Interviewer: How does a binder cover a patch of aromatic and aliphatic side chains while also satisfying the charges and backbone groups around it? That is the problem at this site on an MPN domain-containing protein from unclassified Candidatus Micrarchaeota.

The target sequence is: MHEVYLHHNALQKAEKHFLKQAESRLEAMGLLSGQILSWKGQAYTVVNDYLTSENNATSVSVRFTRQAFSELAKQYHSSPRQIIIGWMHSHPGYGCFLSSTDLATQAKYFTEPFHVALVADPLKKEKGRMLLRAFKTTGPDSYRETSYAVIQKK

The starting minibinder, 78 residues long, is: SALEERFEKLEKTVEEAVEELEEAMKEKGYSEEEIEEVKEEIEELQEEARETKNMIKMVKMMEILAFATMLLIRLLRQ

Modelled complex:
């Protein structure tokens, strides 16, 4: 039994985005949408989708701001029973951990006990897949690794 | 209600995120006019959320607005 079950299609979407941004040595990120479920009194999450904006913009503008909102809203509203269960971002070439900036992000935007942070290094592989770790914060400056499995829909 | 409390918390999160976005834009040399235009756009998006008659949809719109703002901040600072 794992704390997080990551749907393969969500992982593929994230990997594609992370590799694209890594071409410019940039981090990439998106929201994780899905469900909170329980088995014998133990809560776990299922990640059904990875939601992001195609955000290669080099500047911030009114148009880019509205575009980011619209792209994310469109993806999120296509799944009416889904909730935001966390976020996922990339560390191209420097491994999987939560930086102080990542911890601040978690503390501000992902404040529920079920919220998870997934970190990938798209330039590293482990057992034929992109290096990936899942984390939960345990305080303002602390976190732990949490367990995950990749699953297929069908 | 729990949804109203969650909406209010998200509004506060967005307000704090906009302050951080302004600071990041200043660090990157944006003009006061450019910064105000983006802040006004975010305020318009908040108002669009408040005008929605469905509380679940309102909350979801505010979640997306908070994350979209976070995305902008992180893009500017990388």
């Amino acid at each position: 039994m794992h704390e997080v079950y990551l749907h393969h299609n969500a992982l593929q979407k994230a990997e594609k985005h992370f590799l694209k941004q890594a071409e410019s040595r940039l981090e990439a990120m998106g929201l994780l949408s899905g469900q909170i479920l329980s088995w014998k009194g133990q809560a776990y999450t299922v990640v059904n989708d990875y939601l992001t904006s195609e955000n290669n913009a080099t500047s911030v503008s009114v148009r880019f701001t509205r575009q980011a909102f619209s792209e994310l809203a469109k993806q999120y509203h296509s799944s009416p029973r889904q909730i935001i269960i966390g976020w996922m971002h990339s560390h191209p070439g420097y491994g999987c951990f939560l930086s102080s900036t990542d911890l601040a992000t978690q503390a501000k935007y992902f404040t529920e006990p079920f919220h998870v942070a997934l970190v990938a290094d798209p330039l590293k592989k482990e057992k034929g897949r992109m290096l990936l770790r899942a984390f939960k914060t345990t305080g303002p400056d602390s976190y732990r690794e949490t367990s995950y499995a990749v699953i297929q829909k069908k | 209600s729990a949804l109203e409390e969650r909406f209010e918390k998200l509004e506060k999160t967005v307000e704090e995120a906009v302050e951080e976005l302004e600071e990041a834009m200043k660090e990157k040399g944006y003009s006061e006019e450019e910064i105000e235009e983006v802040k006004e756009e975010i305020e318009e998006l908040q108002e669009e959320a408040r005008e929605t008659k469905n509380m679940i949809k309102m909350v979801k719109m505010m979640e997306i607005l908070a994350f979209a703002t976070m995305l902008l901040i992180r893009l500017l600072r990388q």

Designer: The binder's third helix lies across the target's hydrophobic M29, F64, F69 and L72. Its second helix offers glutamates to target R66, and its first rests against target Y109. All structures and binding effects here are computed estimates that only experiments could confirm.

Interviewer: Each variant is compared with its parent, the best design so far. What happens with I42K and E63F?

Designer: The pair is predicted to be severely damaging. In the parent, binder I42 grazes target T65, and binder E63 hydrogen bonds to target Y76. The variant cannot be placed reliably, so its contacts are unknown. Phenylalanine cannot make that hydrogen bond, but the new lysine could also be responsible.

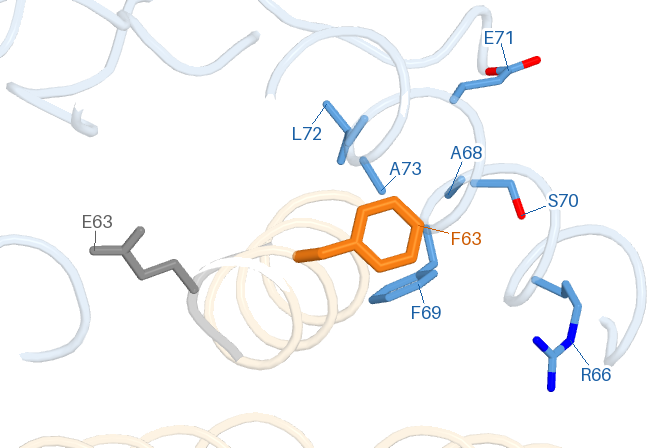
E63F is shown with the variant laid onto the parent's pose, the old side chain gray, the new one orange, and target residues including F69, L72 and A73 blue. The close-ups each come from a single predicted structure, whose polar contacts are dashed; a bond that most other predictions lack is treated as absent in the text.

Interviewer: What about E63D with L65A?

Designer: The calculation strongly disfavors it, again without a dependable binding arrangement. Aspartate keeps the charge but may not reach target Y76, while alanine removes most of the leucine that lay against target F69. Either loss could matter.

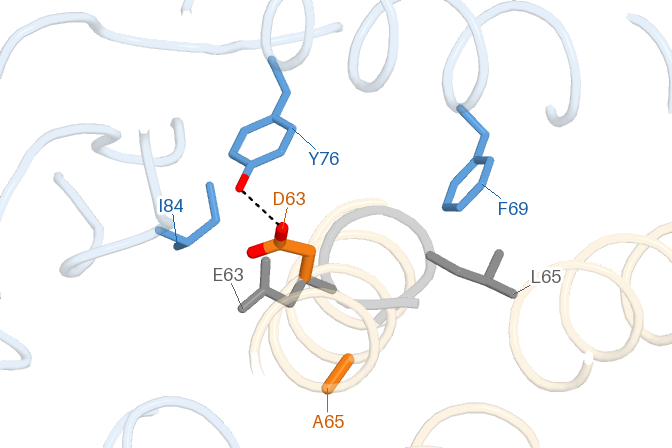
E63D and L65A appear with target F69, Y76 and I84.

Interviewer: How do F67Y and L71Q fare?

Designer: They are predicted to be tolerated, without a gain, so the parent stays. Binder Y67 keeps the contacts with target L31 and F110 and adds I84 and Y109. Binder Q71 still meets target M29, exchanging contact with N55 for a hydrogen bond to T52. Polar groups are costly to take out of water, which may offset the additions.

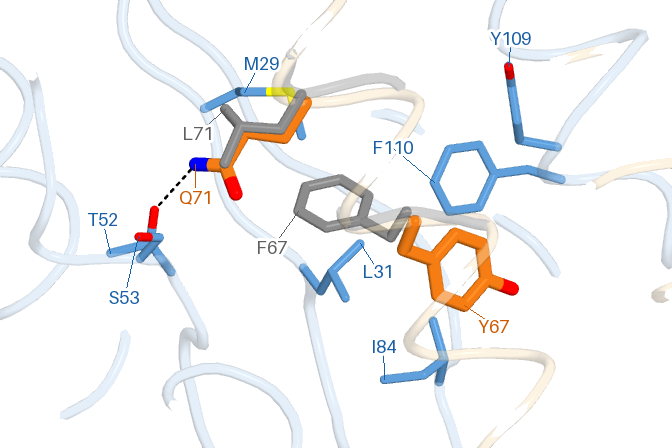
F67Y and L71Q are drawn among target M29, L31, T52, I84, Y109 and F110.

Interviewer: And M70Y alone?

Designer: The modelled interaction gets weaker. Methionine fits among target M29, T105, Y109 and F110. Tyrosine loses F110 and hydrogen bonds to T105, while binder R74 loses its own bond to that threonine and its contact with target W87. The rigid ring may disturb an arrangement that flexible methionine accommodates.

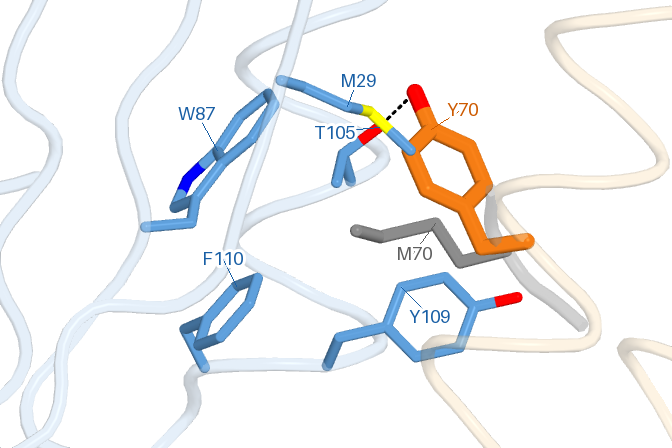
M70Y is shown with target M29, W87, T105, Y109 and F110.

Interviewer: What comes of K60R with L71M?

Designer: This variant is predicted to be advantageous and becomes the parent. Binder K60 lay against target Y76 and H77 and hydrogen bonded to the backbone of P80 and Q82. Arginine gives up H77 but keeps those bonds, adding others to the target backbone at Y76 and S79 and to the Y76 side chain. Binder M71 retains target M29 and loses N55. Arginine's broad array of hydrogen bond donors plausibly suits the carbonyls where a helix ends, though the two changes cannot be credited separately.

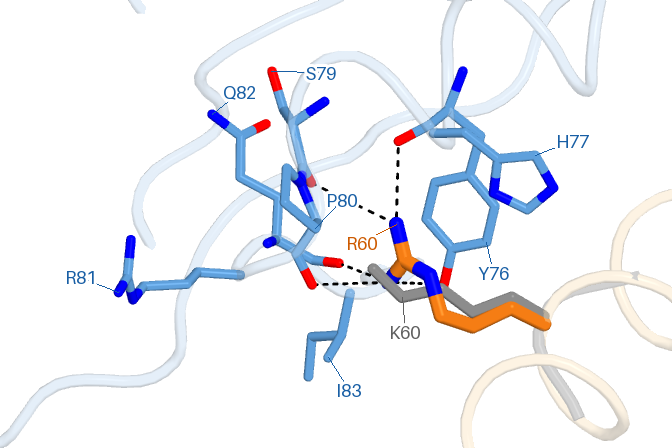
K60R appears beside target Y76, H77, S79, P80 and Q82.

Interviewer: On that parent, what does A68V do?

Designer: The modelled interaction gets stronger, and the change is carried forward. The parent's alanine only brushes target F69 and L72, whereas valine sits against target A68 and F69. Binder M70 also gains contact with target W87. The extra methyl groups probably fill a small hydrophobic gap.

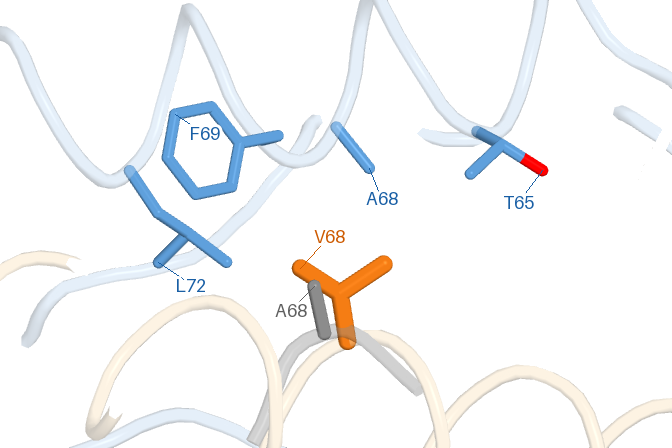
A68V is drawn with target T65, A68, F69 and L72.

Interviewer: How about I64D and L75W?

Designer: They are disfavored by the calculation. Binder I64 touches target F69, L72 and Y76. Aspartate loses Y76, and binder R60 loses its bonds to target Y76 and S79. At binder position 75, tryptophan leaves target F64 for the loop from A57 to V60. Placing a charge among hydrophobic groups is a likely cost, but the tryptophan may contribute.

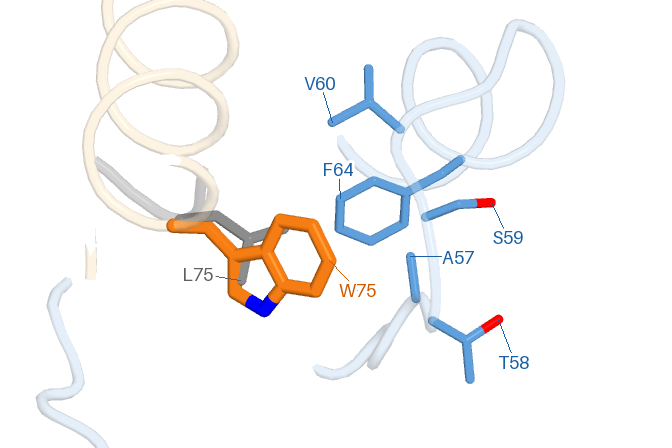
L75W is shown with target A57, T58, S59, V60 and F64.

Interviewer: What is the result for Y30W with L65F?

Designer: That combination is predicted to be damaging. Binder Y30 touches target S59 and V60 and hydrogen bonds to the V60 backbone; tryptophan keeps only the V60 packing. Binder M25 and V38 also lose that valine. Binder F65 meets target F69 just as leucine did. A looser hold on the target loop is one reasonable reading, although neither change is isolated.

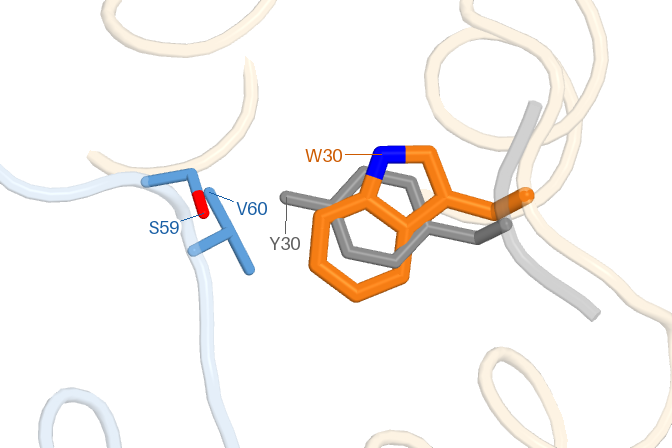
Y30W appears with target S59 and V60.

Interviewer: And E41Y together with I42Y?

Designer: Here the modelled interaction weakens. Binder Y41 still touches target V62, T65 and R66, but lacks glutamate's salt bridge to R66, and the bridge from binder E44 disappears too. Binder Y42 makes fuller contact with target T65 than isoleucine did. The added packing may not repay the lost charge pairing.

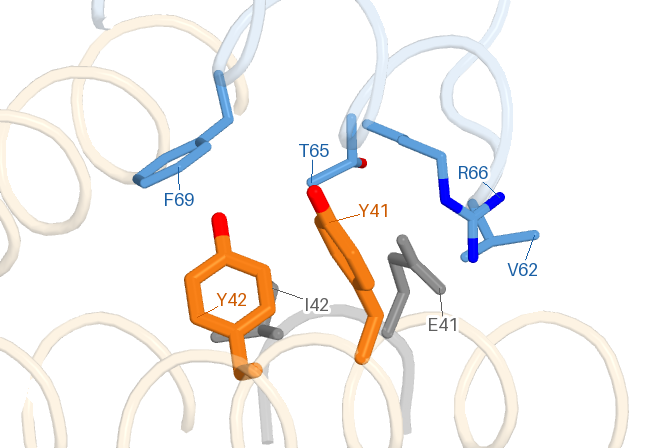
E41Y and I42Y are drawn with target V62, T65, R66 and F69.

Interviewer: What does L76I do?

Designer: It is predicted to be tolerated, and the parent is retained. Both side chains rest on target V60, so this contact seems indifferent to where the chain branches.

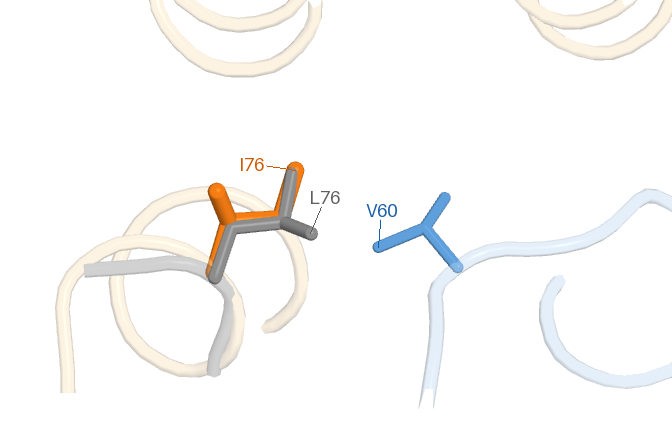
L76I is shown beside target V60.

Interviewer: What about I64W with V68W?

Designer: The modelled interaction gets much weaker. Both tryptophans keep the earlier contacts, with binder W64 adding target L31, L51, A73 and I84, and binder W68 adding target S53 and L72. Elsewhere, binder Y30 loses its bond to target V60, and binder V38 loses target V60 and S61. The combined bulk may lever the binder away from that loop, so touching more residues need not mean fitting better.

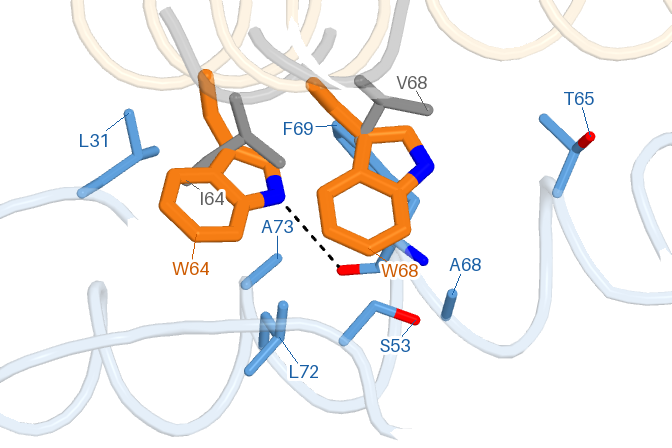
I64W and V68W appear among target L31, S53, A68, F69, L72 and A73.

Interviewer: How do E44D and L75M compare with the parent?

Designer: The calculation finds them about neutral, and they are not kept. The shorter binder D44 loses the salt bridge and scarcely reaches target R66. Binder M75 keeps target F64 and adds V60. Both effects may be small, or they may cancel.

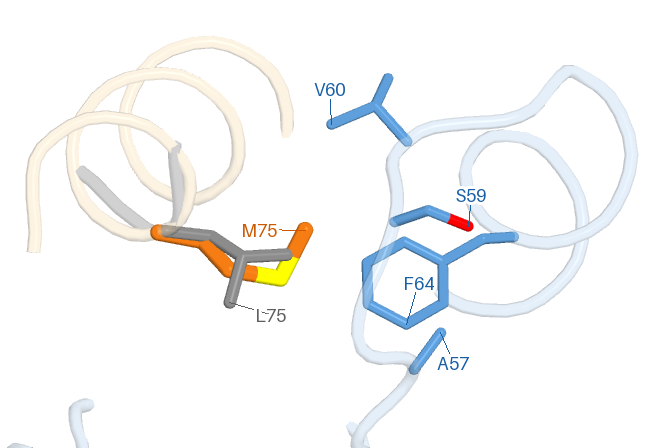
L75M is drawn with target A57, S59, V60 and F64.

Interviewer: And E48L?

Designer: It is predicted to be tolerated, leaving the parent in place. Glutamate's salt bridge to target R66 goes, leucine finds no steady partner, and binder L45 also loses that arginine. The bridge appears dispensable, perhaps because binder E41 and E44 still pair with the same charge.

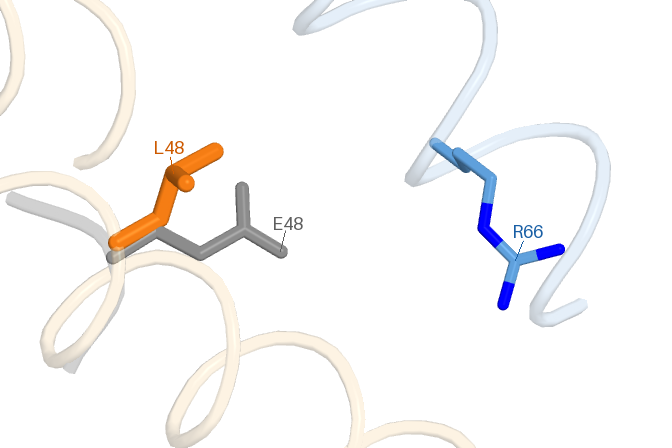
E48L is shown with target R66.

Interviewer: What follows from I42S and I64M?

Designer: The calculation disfavors this variant. Serine gives up a faint contact with target T65. Methionine keeps isoleucine's partners and extends to target L31 and I84, while binder F67 loses target F110 and binder M70 trades target W87 for F110. These mixed shifts do not clearly explain the result.

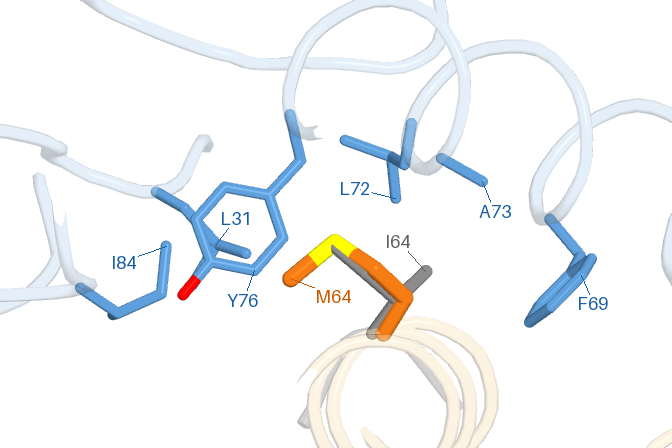
I64M appears with target L31, F69, L72, Y76 and I84.

Interviewer: What happens with E44D and R60L?

Designer: They are predicted to be highly damaging, and no trustworthy placement emerges. Leucine cannot supply arginine's hydrogen bonds to target Y76 and the nearby backbone, and aspartate may fall short of target R66. Since E44D is tolerated alongside L75M, suspicion falls on R60L, though it is not examined alone.

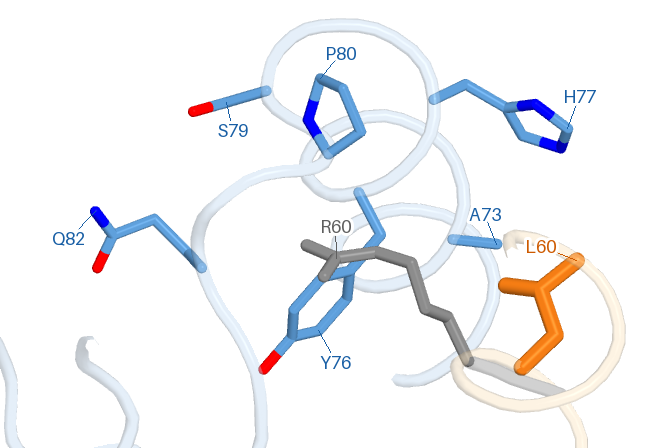
R60L is drawn with target Y76, H77, S79, P80 and Q82.

Interviewer: And R74V?

Designer: The modelled interaction is essentially unchanged, so the parent stands. Binder R74 forms salt bridges with target E27 and D102, hydrogen bonds to T105, and touches M29 and W87. Valine keeps only M29. The contacts do not explain so little effect; possibly those polar interactions only just repay the cost of shedding water.

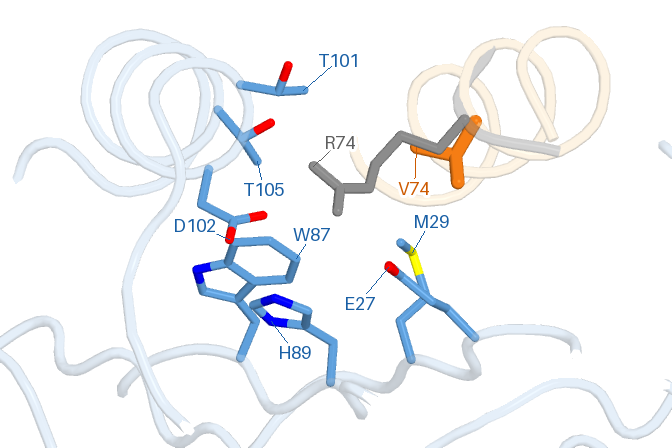
R74V is shown among target E27, M29, W87, D102 and T105.

Interviewer: Which design comes out best overall?

Designer: The one carrying K60R, L71M and A68V. The calculation favors it by a wide margin over the start, and its interface is predicted with confidence.

Its sequence is: SALEERFEKLEKTVEEAVEELEEAMKEKGYSEEEIEEVKEEIEELQEEARETKNMIKMVRMMEILAFVTMMLIRLLRQ

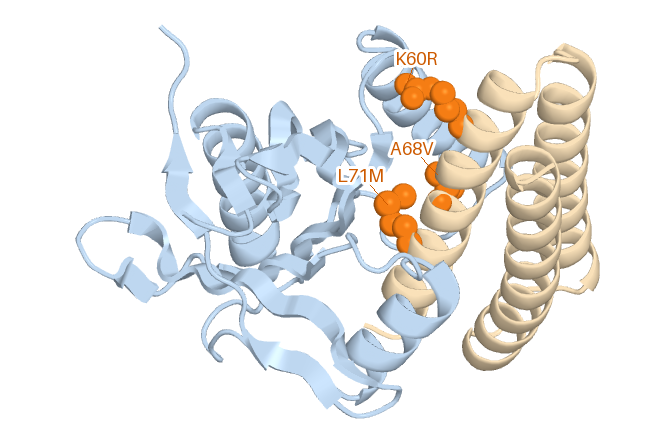
The whole final complex has the target in pale blue and the binder in pale orange, with the side chains from K60R, L71M and A68V as orange spheres.

Interviewer: So what does this target want from a binder?

Designer: The predictions favor moderately sized hydrophobic side chains at binder positions 64, 65 and 68, around target F69, with valine at 68 the one isolated gain. They favor methionine over tyrosine at binder 70 and, as a pair, methionine at 71 and arginine at 60, which donates hydrogen bonds to the target backbone. The preferred design also keeps binder E63 for target Y76, binder Y30 for the target V60 backbone, and binder E41 for target R66, though that evidence comes from paired changes.

Binder positions 48, 74 and 76 each accept an aliphatic replacement. The predictions argue against combinations that put a charge at binder 64, crowd 64 and 68 with tryptophans, or remove the polar contacts at 30, 41, 60 or 63. Every variant replacing binder I42 also fares worse, always alongside another change, so keeping isoleucine there is the cautious choice.